Designing an antibody Fv against the sensor histidine kinase RcsC

A phenylalanine in a loop of RcsC, a bacterial sensor histidine kinase, lies where both chains of the starting antibody meet this target. Around it are a leucine, a proline, a short strand and several charged side chains.

The target sequence is: MRLRVVVVDDDELIRSLTSSALESRGYEVIACSEPLFCPVYLDRKCPCPQNQLCCDVIITDINMPNMTGLEFIENQRKNGCKVPYMAIMSGSWTDAELEQAKSLGCHVFRKPLSIDVFDEWLDECEKSIDPNRKLSDFPYKNQQD

The starting design is: VH: EVQLVESGGGLVQPGGSLRLSCAASGFTNGNAGIHWVRQAPGKGLEWVGLIISVLGITIYDPKFQDRATISADNSKNTAYLQMNSLRAEDTAVYYCAREDFGGLAYWGQGTLVTVSS VL: DIQMTQSPSSLSASVGDRVTITCRASRDLGRPNNWYQQKPGKAPKVLIYYTGYLQEGVPSRFSGSGSGTDYTLTISSLQPEDFATYYCLQNDKAPATFGQGTKVEIK

In silico complex, binder last:
Amino acid sequence: MRLRVVVVDDDELIRSLTSSALESRGYEVIACSEPLFCPVYLDRKCPCPQNQLCCDVIITDINMPNMTGLEFIENQRKNGCKVPYMAIMSGSWTDAELEQAKSLGCHVFRKPLSIDVFDEWLDECEKSIDPNRKLSDFPYKNQQD
Amino acid sequence: EVQLVESGGGLVQPGGSLRLSCAASGFTNGNAGIHWVRQAPGKGLEWVGLIISVLGITIYDPKFQDRATISADNSKNTAYLQMNSLRAEDTAVYYCAREDFGGLAYWGQGTLVTVSS
Amino acid sequence: DIQMTQSPSSLSASVGDRVTITCRASRDLGRPNNWYQQKPGKAPKVLIYYTGYLQEGVPSRFSGSGSGTDYTLTISSLQPEDFATYYCLQNDKAPATFGQGTKVEIK
Repeated sequence: MRLRVVVVDDDELIRSLTSSALESRGYEVIACSEPLFCPVYLDRKCPCPQNQLCCDVIITDINMPNMTGLEFIENQRKNGCKVPYMAIMSGSWTDAELEQAKSLGCHVFRKPLSIDVFDEWLDECEKSIDPNRKLSDFPYKNQQD
Repeated sequence: EVQLVESGGGLVQPGGSLRLSCAASGFTNGNAGIHWVRQAPGKGLEWVGLIISVLGITIYDPKFQDRATISADNSKNTAYLQMNSLRAEDTAVYYCAREDFGGLAYWGQGTLVTVSS
Repeated sequence: DIQMTQSPSSLSASVGDRVTITCRASRDLGRPNNWYQQKPGKAPKVLIYYTGYLQEGVPSRFSGSGSGTDYTLTISSLQPEDFATYYCLQNDKAPATFGQGTKVEIK
């Protein structure tokens, strides 16, 4: 099953490696260095029609300039983002960060990322995502207000 | 319909200051990034910075950070660029622009700032 | 800061020609490269976003490609209205940076 995955990480090497792993699964990857410049960033209420998604999965690093991964996910949820799976990666997790990620419904990864753990989670995403779901041509494109 | 209109350009002496406005209609500024881009006569485009006012975030190209201030008034749907200590090389058309999920799709007409003795 | 270097700085072409403009980033971008067209006295107009996606209303003779550091704008058959200056932009990491521009002139 071909998923569309957004990857947000300001570390060029990690972003490239994560993207390559996803592409090797046949996925469409949209890679960004910062949430605020990412095409999926919601600067308004989510414009997606009820039966159309911008992407299937968002995977973000936690520590980035201008906006953390937790703040990014919170913004997306607040604005009605319909993306079914969201995950956050960190080299270390405080208890407060883990609790916040849980309350946002996020999966958590510890860096360095185990490929087996990563693949197992993606397999779960594939099983749960409706194979007949509709994706826009690009996140939010062809949406009308 | 979405529209951006710059104003406040004009002739300014070196060392002076100027405040440019970017009035938006057809959308709210508060959640959206408003970018400032300038173009000196006969030259290329140069990014100055952006504001996302509801988040309290401003981001500048470092070359302007000491003398530029980007701000907004959400009640007027207007963003501002204040430039101080103006020099001849600051002579340019100044545009404001907004993304539409992937590109700077909305641009104003530009306002000319001339810095001349 | 990420530098974007466009090539060529100018070119002369005839109606019907295939035109290729390149942009090189000083570091890998992933894919968030955009292309803009500007005519004299006008604001820039977005043609291509995220490397290869065509903005609505832009003719299909325009296309973009690239990855890593190397990005290309192609006009498959140049039309009279395509004589303009073209800019690439990286809008991935602050500060956003434009290439220096490529002027496409009638031969």

All structures and outcomes here are computed, with effects on binding estimated from modelled interfaces and never measured. Numbering runs sequentially along each chain. Antibody residues are marked heavy or light, and unmarked residues belong to RcsC. Each mutant is made from and compared with the template, the best design so far.

1. Problem: What follows from changing heavy Phe101 to Arg, light Gln55 to Lys and light Ala94 to Ser? Solution: The mutant is predicted to bind far worse and is dropped. In the template, heavy Phe101 lies against Leu42, Arg44, Pro47 and Tyr140, light Gln55 hydrogen-bonds to Lys141, and light Ala94 contacts Glu34 and Phe37. The mutant cannot be placed reliably, so repulsion near Arg44 and Lys141 is only a possible cause.

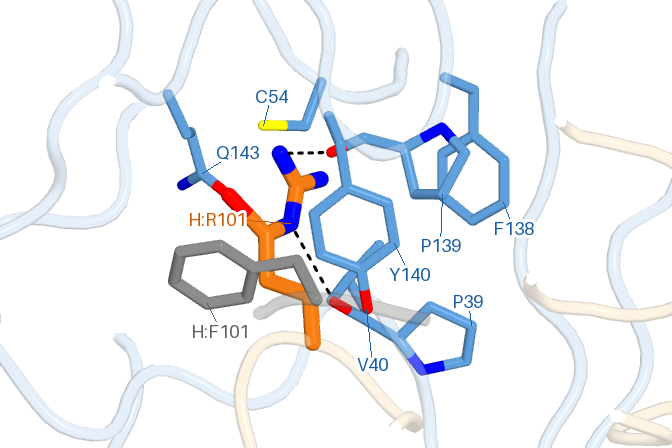
Heavy Phe101 to Arg near Pro39, Phe138 and Tyr140, with the old side chain gray, the new one orange and target residues blue. Each close-up shows one of several predicted models, with close polar atoms joined by dashes; a bond that most other predictions lack is treated as absent in the text.

2. Problem: How do heavy Val54 to Gln and light Asn91 to Thr fare? Solution: They bring a predicted gain and enter the template. Heavy position 54 makes no lasting contact either way, and light Thr91 in CDR-L3 rests on Phe37 as the asparagine does. Light Asp92 loses its packing against Ser33. These contacts do not explain the gain.

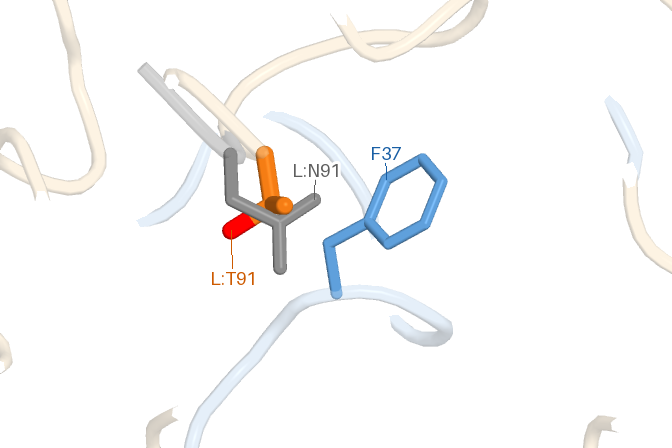
Light Asn91 to Thr beside Phe37.

3. Problem: What is the effect of heavy Asp100 to Pro with light Arg31 to Gly? Solution: The modelled interface deteriorates sharply, and the template stays. Light Arg31 hydrogen-bonds to the backbones of Ala31 and Phe37 and leans on Phe37 and Pro39, all of which glycine gives up. Proline removes a salt bridge to Arg44 and a backbone hydrogen bond to Lys141. The missing arginine or a constrained CDR-H3 could be responsible.

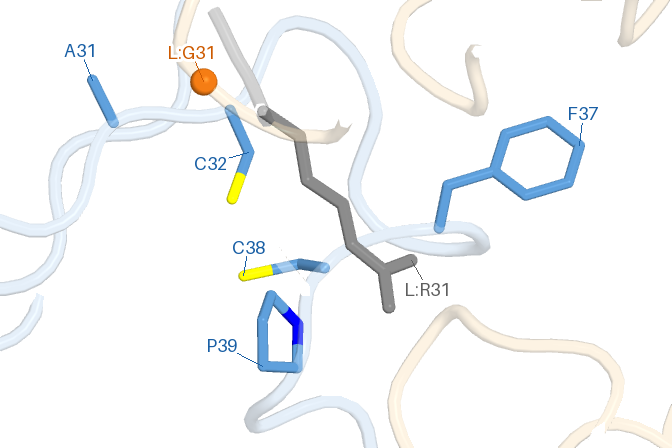
Light Arg31 to Gly near Ala31, Phe37 and Pro39.

4. Problem: What comes of light Pro32 to Tyr and light Ala96 to Leu? Solution: This is a better predicted binder and becomes the template. Where proline only grazes Ala31, tyrosine hydrogen-bonds to that residue's backbone and covers Cys32 and Pro39. Leucine reaches Phe37, which alanine does not. Both plausibly bury more nonpolar surface, although the pose also shifts and heavy Arg98 loses its salt bridge to Asp43.

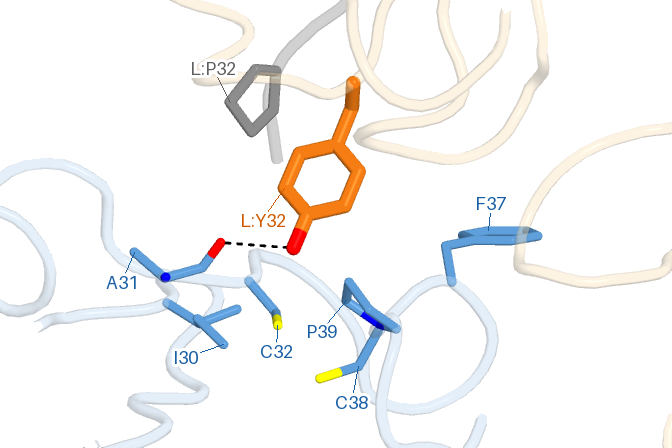
Light Pro32 to Tyr near Ala31, Cys32 and Pro39.

5. Problem: How does the design respond to light Tyr53 to Leu and light Ala94 to His? Solution: The predicted loss is large, so neither is kept. Light Tyr53 has no stable contact in this template, whereas light Ala94 touches Phe37 and bonds to Glu34 through its backbone. Histidine may fit poorly there, but the mutant has no dependable pose to confirm it.

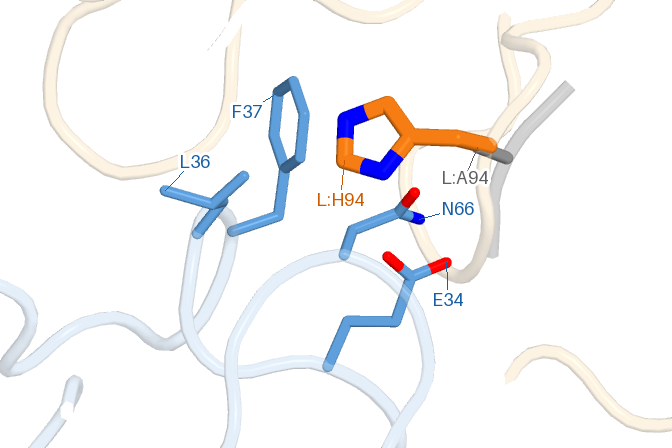
Light Ala94 to His near Glu34, Leu36 and Phe37.

6. Problem: What do heavy Ile59 to Thr and light Lys93 to Arg do? Solution: They are predicted to be tolerated, without displacing the template. Threonine keeps the packing against Asn66 and adds a hydrogen bond. Arginine engages Ser33 and Glu34, which lysine only brushes, but approaches the positive Arg15. Repulsion and the cost of burying polar groups may offset the new contacts.

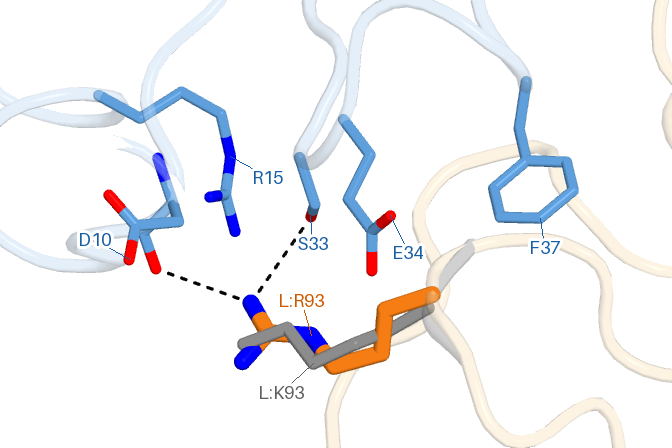
Light Lys93 to Arg near Arg15, Ser33 and Glu34.

7. Problem: What results from heavy Phe101 to Gly, heavy Gly102 to Leu and light Gly30 to Leu? Solution: The modelled interface improves, and all three carry forward. Bulk moves one place along CDR-H3: the phenylalanine packs only against Lys141, while heavy Leu102 reaches Pro39 and Pro139 as well. Light Leu30 adds contacts with Arg15, Ala31 and Cys32. Together, the new packing seems to outweigh the lost salt bridge between heavy Asp100 and Arg44.

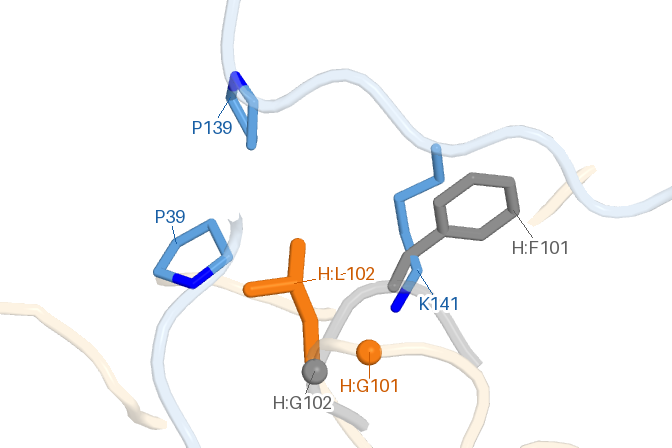
Heavy Phe101 to Gly and heavy Gly102 to Leu near Pro39, Pro139 and Lys141.

8. Problem: How do light Tyr32 to Arg, light Tyr53 to Thr and light Asp92 to Gly compare with the template? Solution: They are predicted to be very damaging and are discarded. In the template, light Tyr32 holds Ala31, Cys32 and Pro39, light Tyr53 meets Phe138 and Pro139, and light Asp92 hydrogen-bonds to Ser33. No trustworthy pose emerges for the mutant, perhaps because three attachment points change at once.

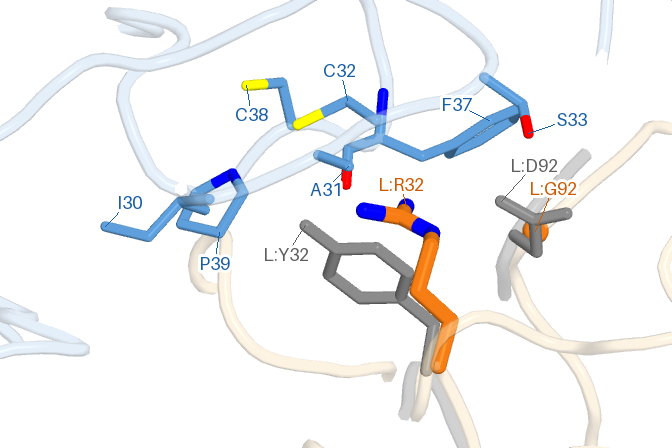
Light Tyr32 to Arg and light Asp92 to Gly, laid onto the template's pose near Ala31, Ser33 and Pro39.

9. Problem: What happens with heavy Leu55 to Ile and light Gln55 to Tyr? Solution: Predicted binding is about the same, and the template stands. Either aliphatic side chain merely skims Tyr41 and Met67. The glutamine has no steady partner here, and tyrosine hardly reaches Lys141, so little is exchanged.

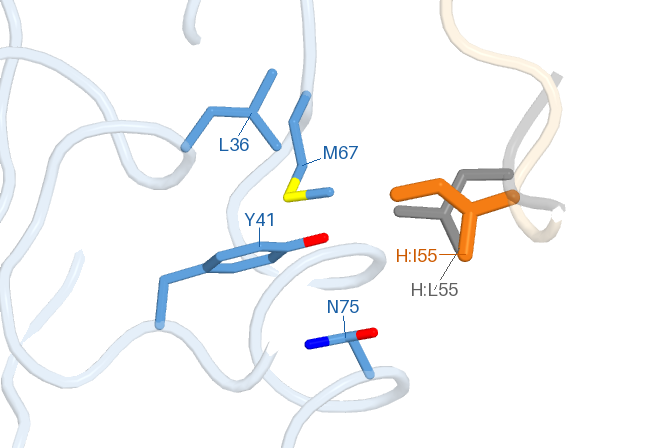
Heavy Leu55 to Ile near Leu36, Tyr41 and Met67.

10. Problem: What follows from heavy Leu102 to Val, light Ala94 to Leu and light Leu96 to Met? Solution: The mutant is a far poorer predicted binder and is set aside. The shorter valine keeps Pro39 but loses Pro139 and Lys141. Both light positions retain their contacts, while heavy His35 replaces heavy Leu50 against Phe37. Lost reach or crowding around that ring could explain the result, but no mutation is isolated.

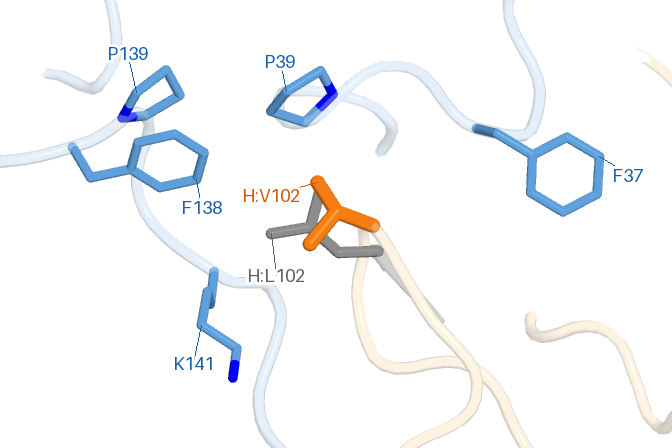
Heavy Leu102 to Val near Pro39, Pro139 and Lys141.

11. Problem: How do heavy Ile57 to Arg and heavy Glu99 to Phe fare? Solution: The pair is predicted to be advantageous and joins the template. In CDR-H2, arginine trades packing against Leu36 for a salt bridge to Glu71 and a hydrogen bond to the Asn66 backbone. Phenylalanine settles against Phe37, replacing a carboxylate loosely near Leu36, Phe37 and Asp43. Both look better matched to their surroundings, though their shares are unknown.

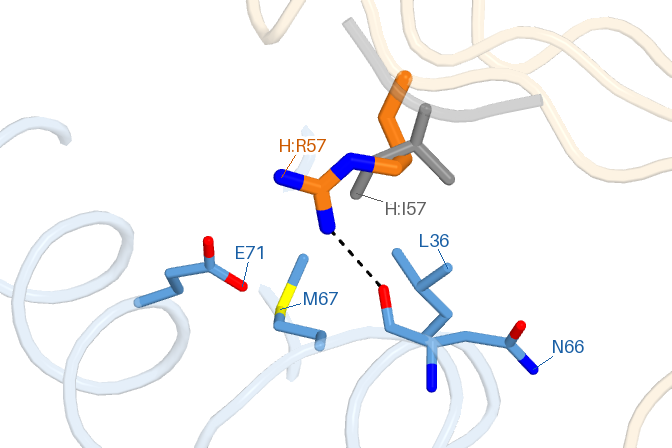
Heavy Ile57 to Arg near Leu36, Asn66 and Glu71.

12. Problem: What is the effect of heavy Leu55 to Ile, heavy Asp100 to Lys and light Leu29 to Ile? Solution: The prediction hardly moves, so the template remains. Lysine gives up the aspartate's salt bridge, now with Lys141, and lies against Gln144. Heavy Arg98 also loses its bridge to Asp43, while the other two mutated positions make little or no contact. These bridges appear dispensable.

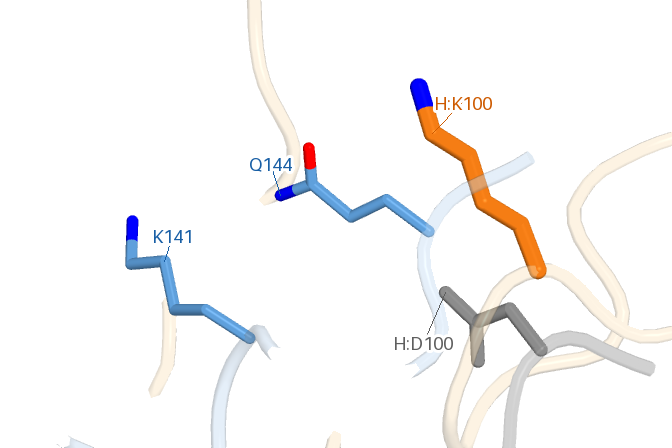
Heavy Asp100 to Lys near Lys141 and Gln144.

13. Problem: What if heavy Gly33 to Gln accompanies heavy Asp100 to Lys? Solution: The combination is predicted to be neutral and is not adopted. Glutamine adds a hydrogen bond to the Leu36 backbone. Lysine exchanges the Lys141 bridge for bridges to Asp43 and Asp145 but sits near Arg44, so attraction and repulsion may roughly balance.

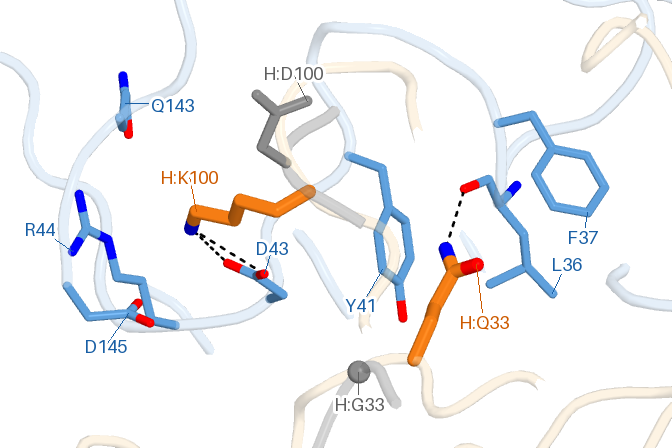
Heavy Asp100 to Lys and heavy Gly33 to Gln near Leu36, Asp43, Arg44 and Asp145.

14. Problem: What comes of heavy Asp100 to Lys with light Gln55 to Lys? Solution: The mutant is predicted to bind about as well, leaving the template in place. Both positions lose their bonds to Lys141, and heavy Lys100 again pairs with Asp43 and Asp145 close to Arg44. This mixed patch apparently offers partners for either charge.

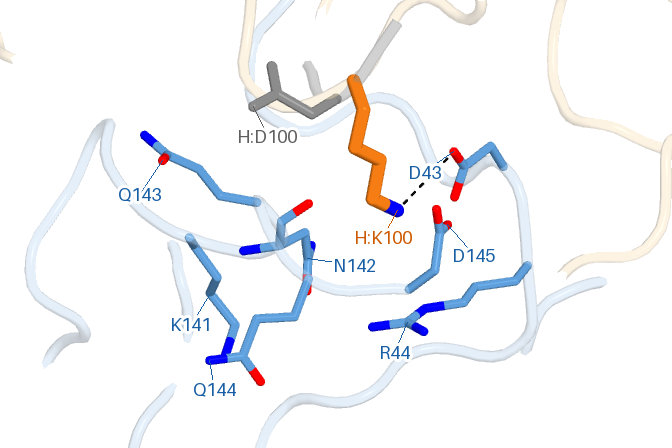
Heavy Asp100 to Lys near Asp43, Arg44, Lys141 and Asp145.

15. Problem: How does the design respond to heavy Asn31 to Asp and heavy Asp100 to Lys? Solution: There is no clear predicted gain or loss, and the template is retained. Heavy Asp31 gains a backbone-to-backbone hydrogen bond with Asp43. The Lys141 bridge goes, and lysine only brushes Gln143 and Gln144, suggesting it has no fixed partner across these mutants.

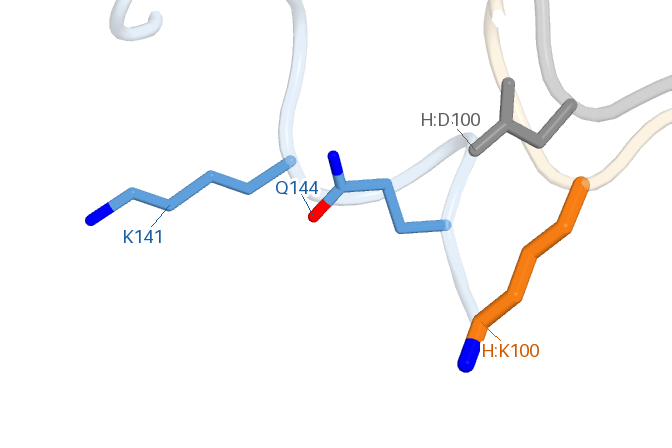
Heavy Asp100 to Lys beside Lys141 and Gln144.

16. Problem: What results from heavy Ile59 to His, heavy Asp100 to Leu and heavy Tyr106 to Asn? Solution: The mutant is predicted to bind worse and is dropped. Histidine stays against Asn66 and adds a hydrogen bond, leucine swaps the Lys141 bridge for contact with Gln143, and heavy position 106 has no steady contact either way. The contacts give no clear cause, though leucine may suit this polar patch poorly or the tyrosine may support the loop.

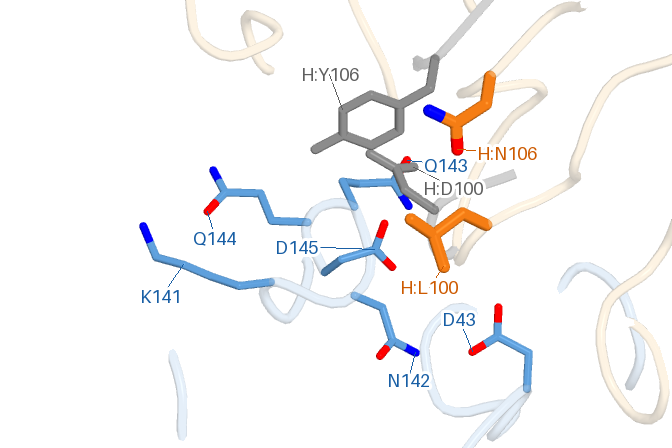
Heavy Asp100 to Leu and heavy Tyr106 to Asn, shown with Asp43, Lys141 and Gln143.

17. Problem: What do heavy Arg98 to Asn and light Asp92 to Gln do? Solution: They are predicted to be tolerated, and the template is unchanged. Asparagine sheds both a salt bridge to Asp43 and a like-charge approach to Arg44, which may cancel. Glutamine preserves hydrogen bonding to Ser33, and CDR-H1 picks up contacts with Arg44 and Lys45.

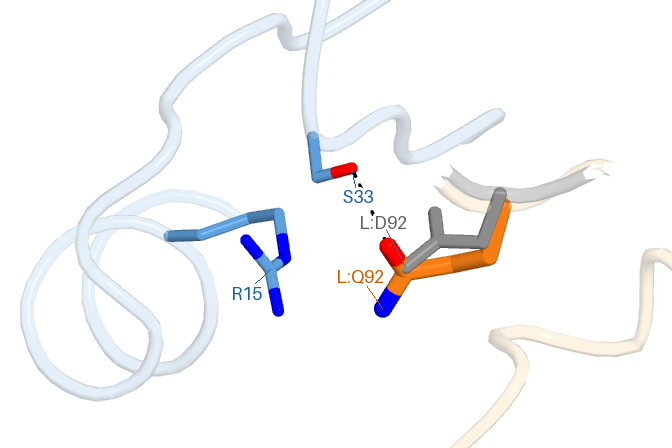
Light Asp92 to Gln near Arg15 and Ser33.

The best design overall is mutant 11, which is predicted to bind far better than the start and has a confidently modelled interface: VH: EVQLVESGGGLVQPGGSLRLSCAASGFTNGNAGIHWVRQAPGKGLEWVGLIISQLGRTIYDPKFQDRATISADNSKNTAYLQMNSLRAEDTAVYYCARFDGLGLAYWGQGTLVTVSS VL: DIQMTQSPSSLSASVGDRVTITCRASRDLLRYNNWYQQKPGKAPKVLIYYTGYLQEGVPSRFSGSGSGTDYTLTISSLQPEDFATYYCLQTDKAPLTFGQGTKVEIK

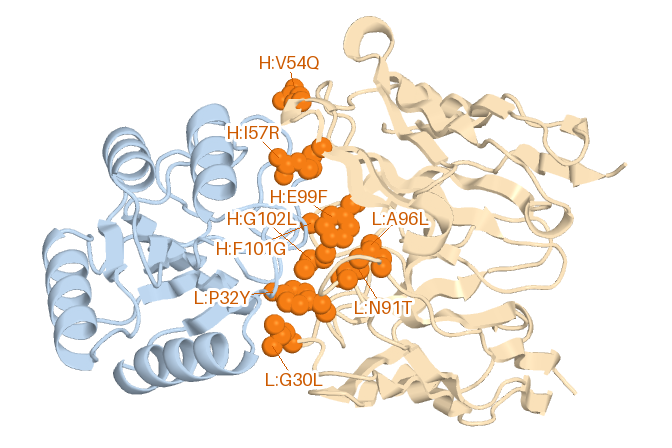
The final complex, with RcsC pale blue, the antibody pale orange and side chains that differ from the start as orange spheres.

The predictions favor a binder that surrounds Phe37 with nonpolar side chains: heavy Leu50, heavy Phe99, light Leu96 and the small light Ala94, with heavy Ile52 on neighboring Leu36. Along the Ala31 and Cys32 strand, they favor a leucine at light 30 and a hydrogen-bonding aromatic at light 32. Heavy 102 appears to need leucine's reach to span Pro39 and Pro139, while light tyrosines 49, 50 and 53 gather around Pro139. At the edge, heavy Arg57 pairs with Glu71. Because the mutations come in groups, these individual roles are inferences.

Rearranging charges near Asp43, Arg44 and Lys141 brings no predicted benefit, and extra hydrogen bonds do not reliably help. The changes to avoid, each part of a large predicted loss, include removing light Arg31 or light Tyr32, enlarging light Ala94, shortening heavy Leu102, and placing proline at heavy 100 or arginine at heavy 101.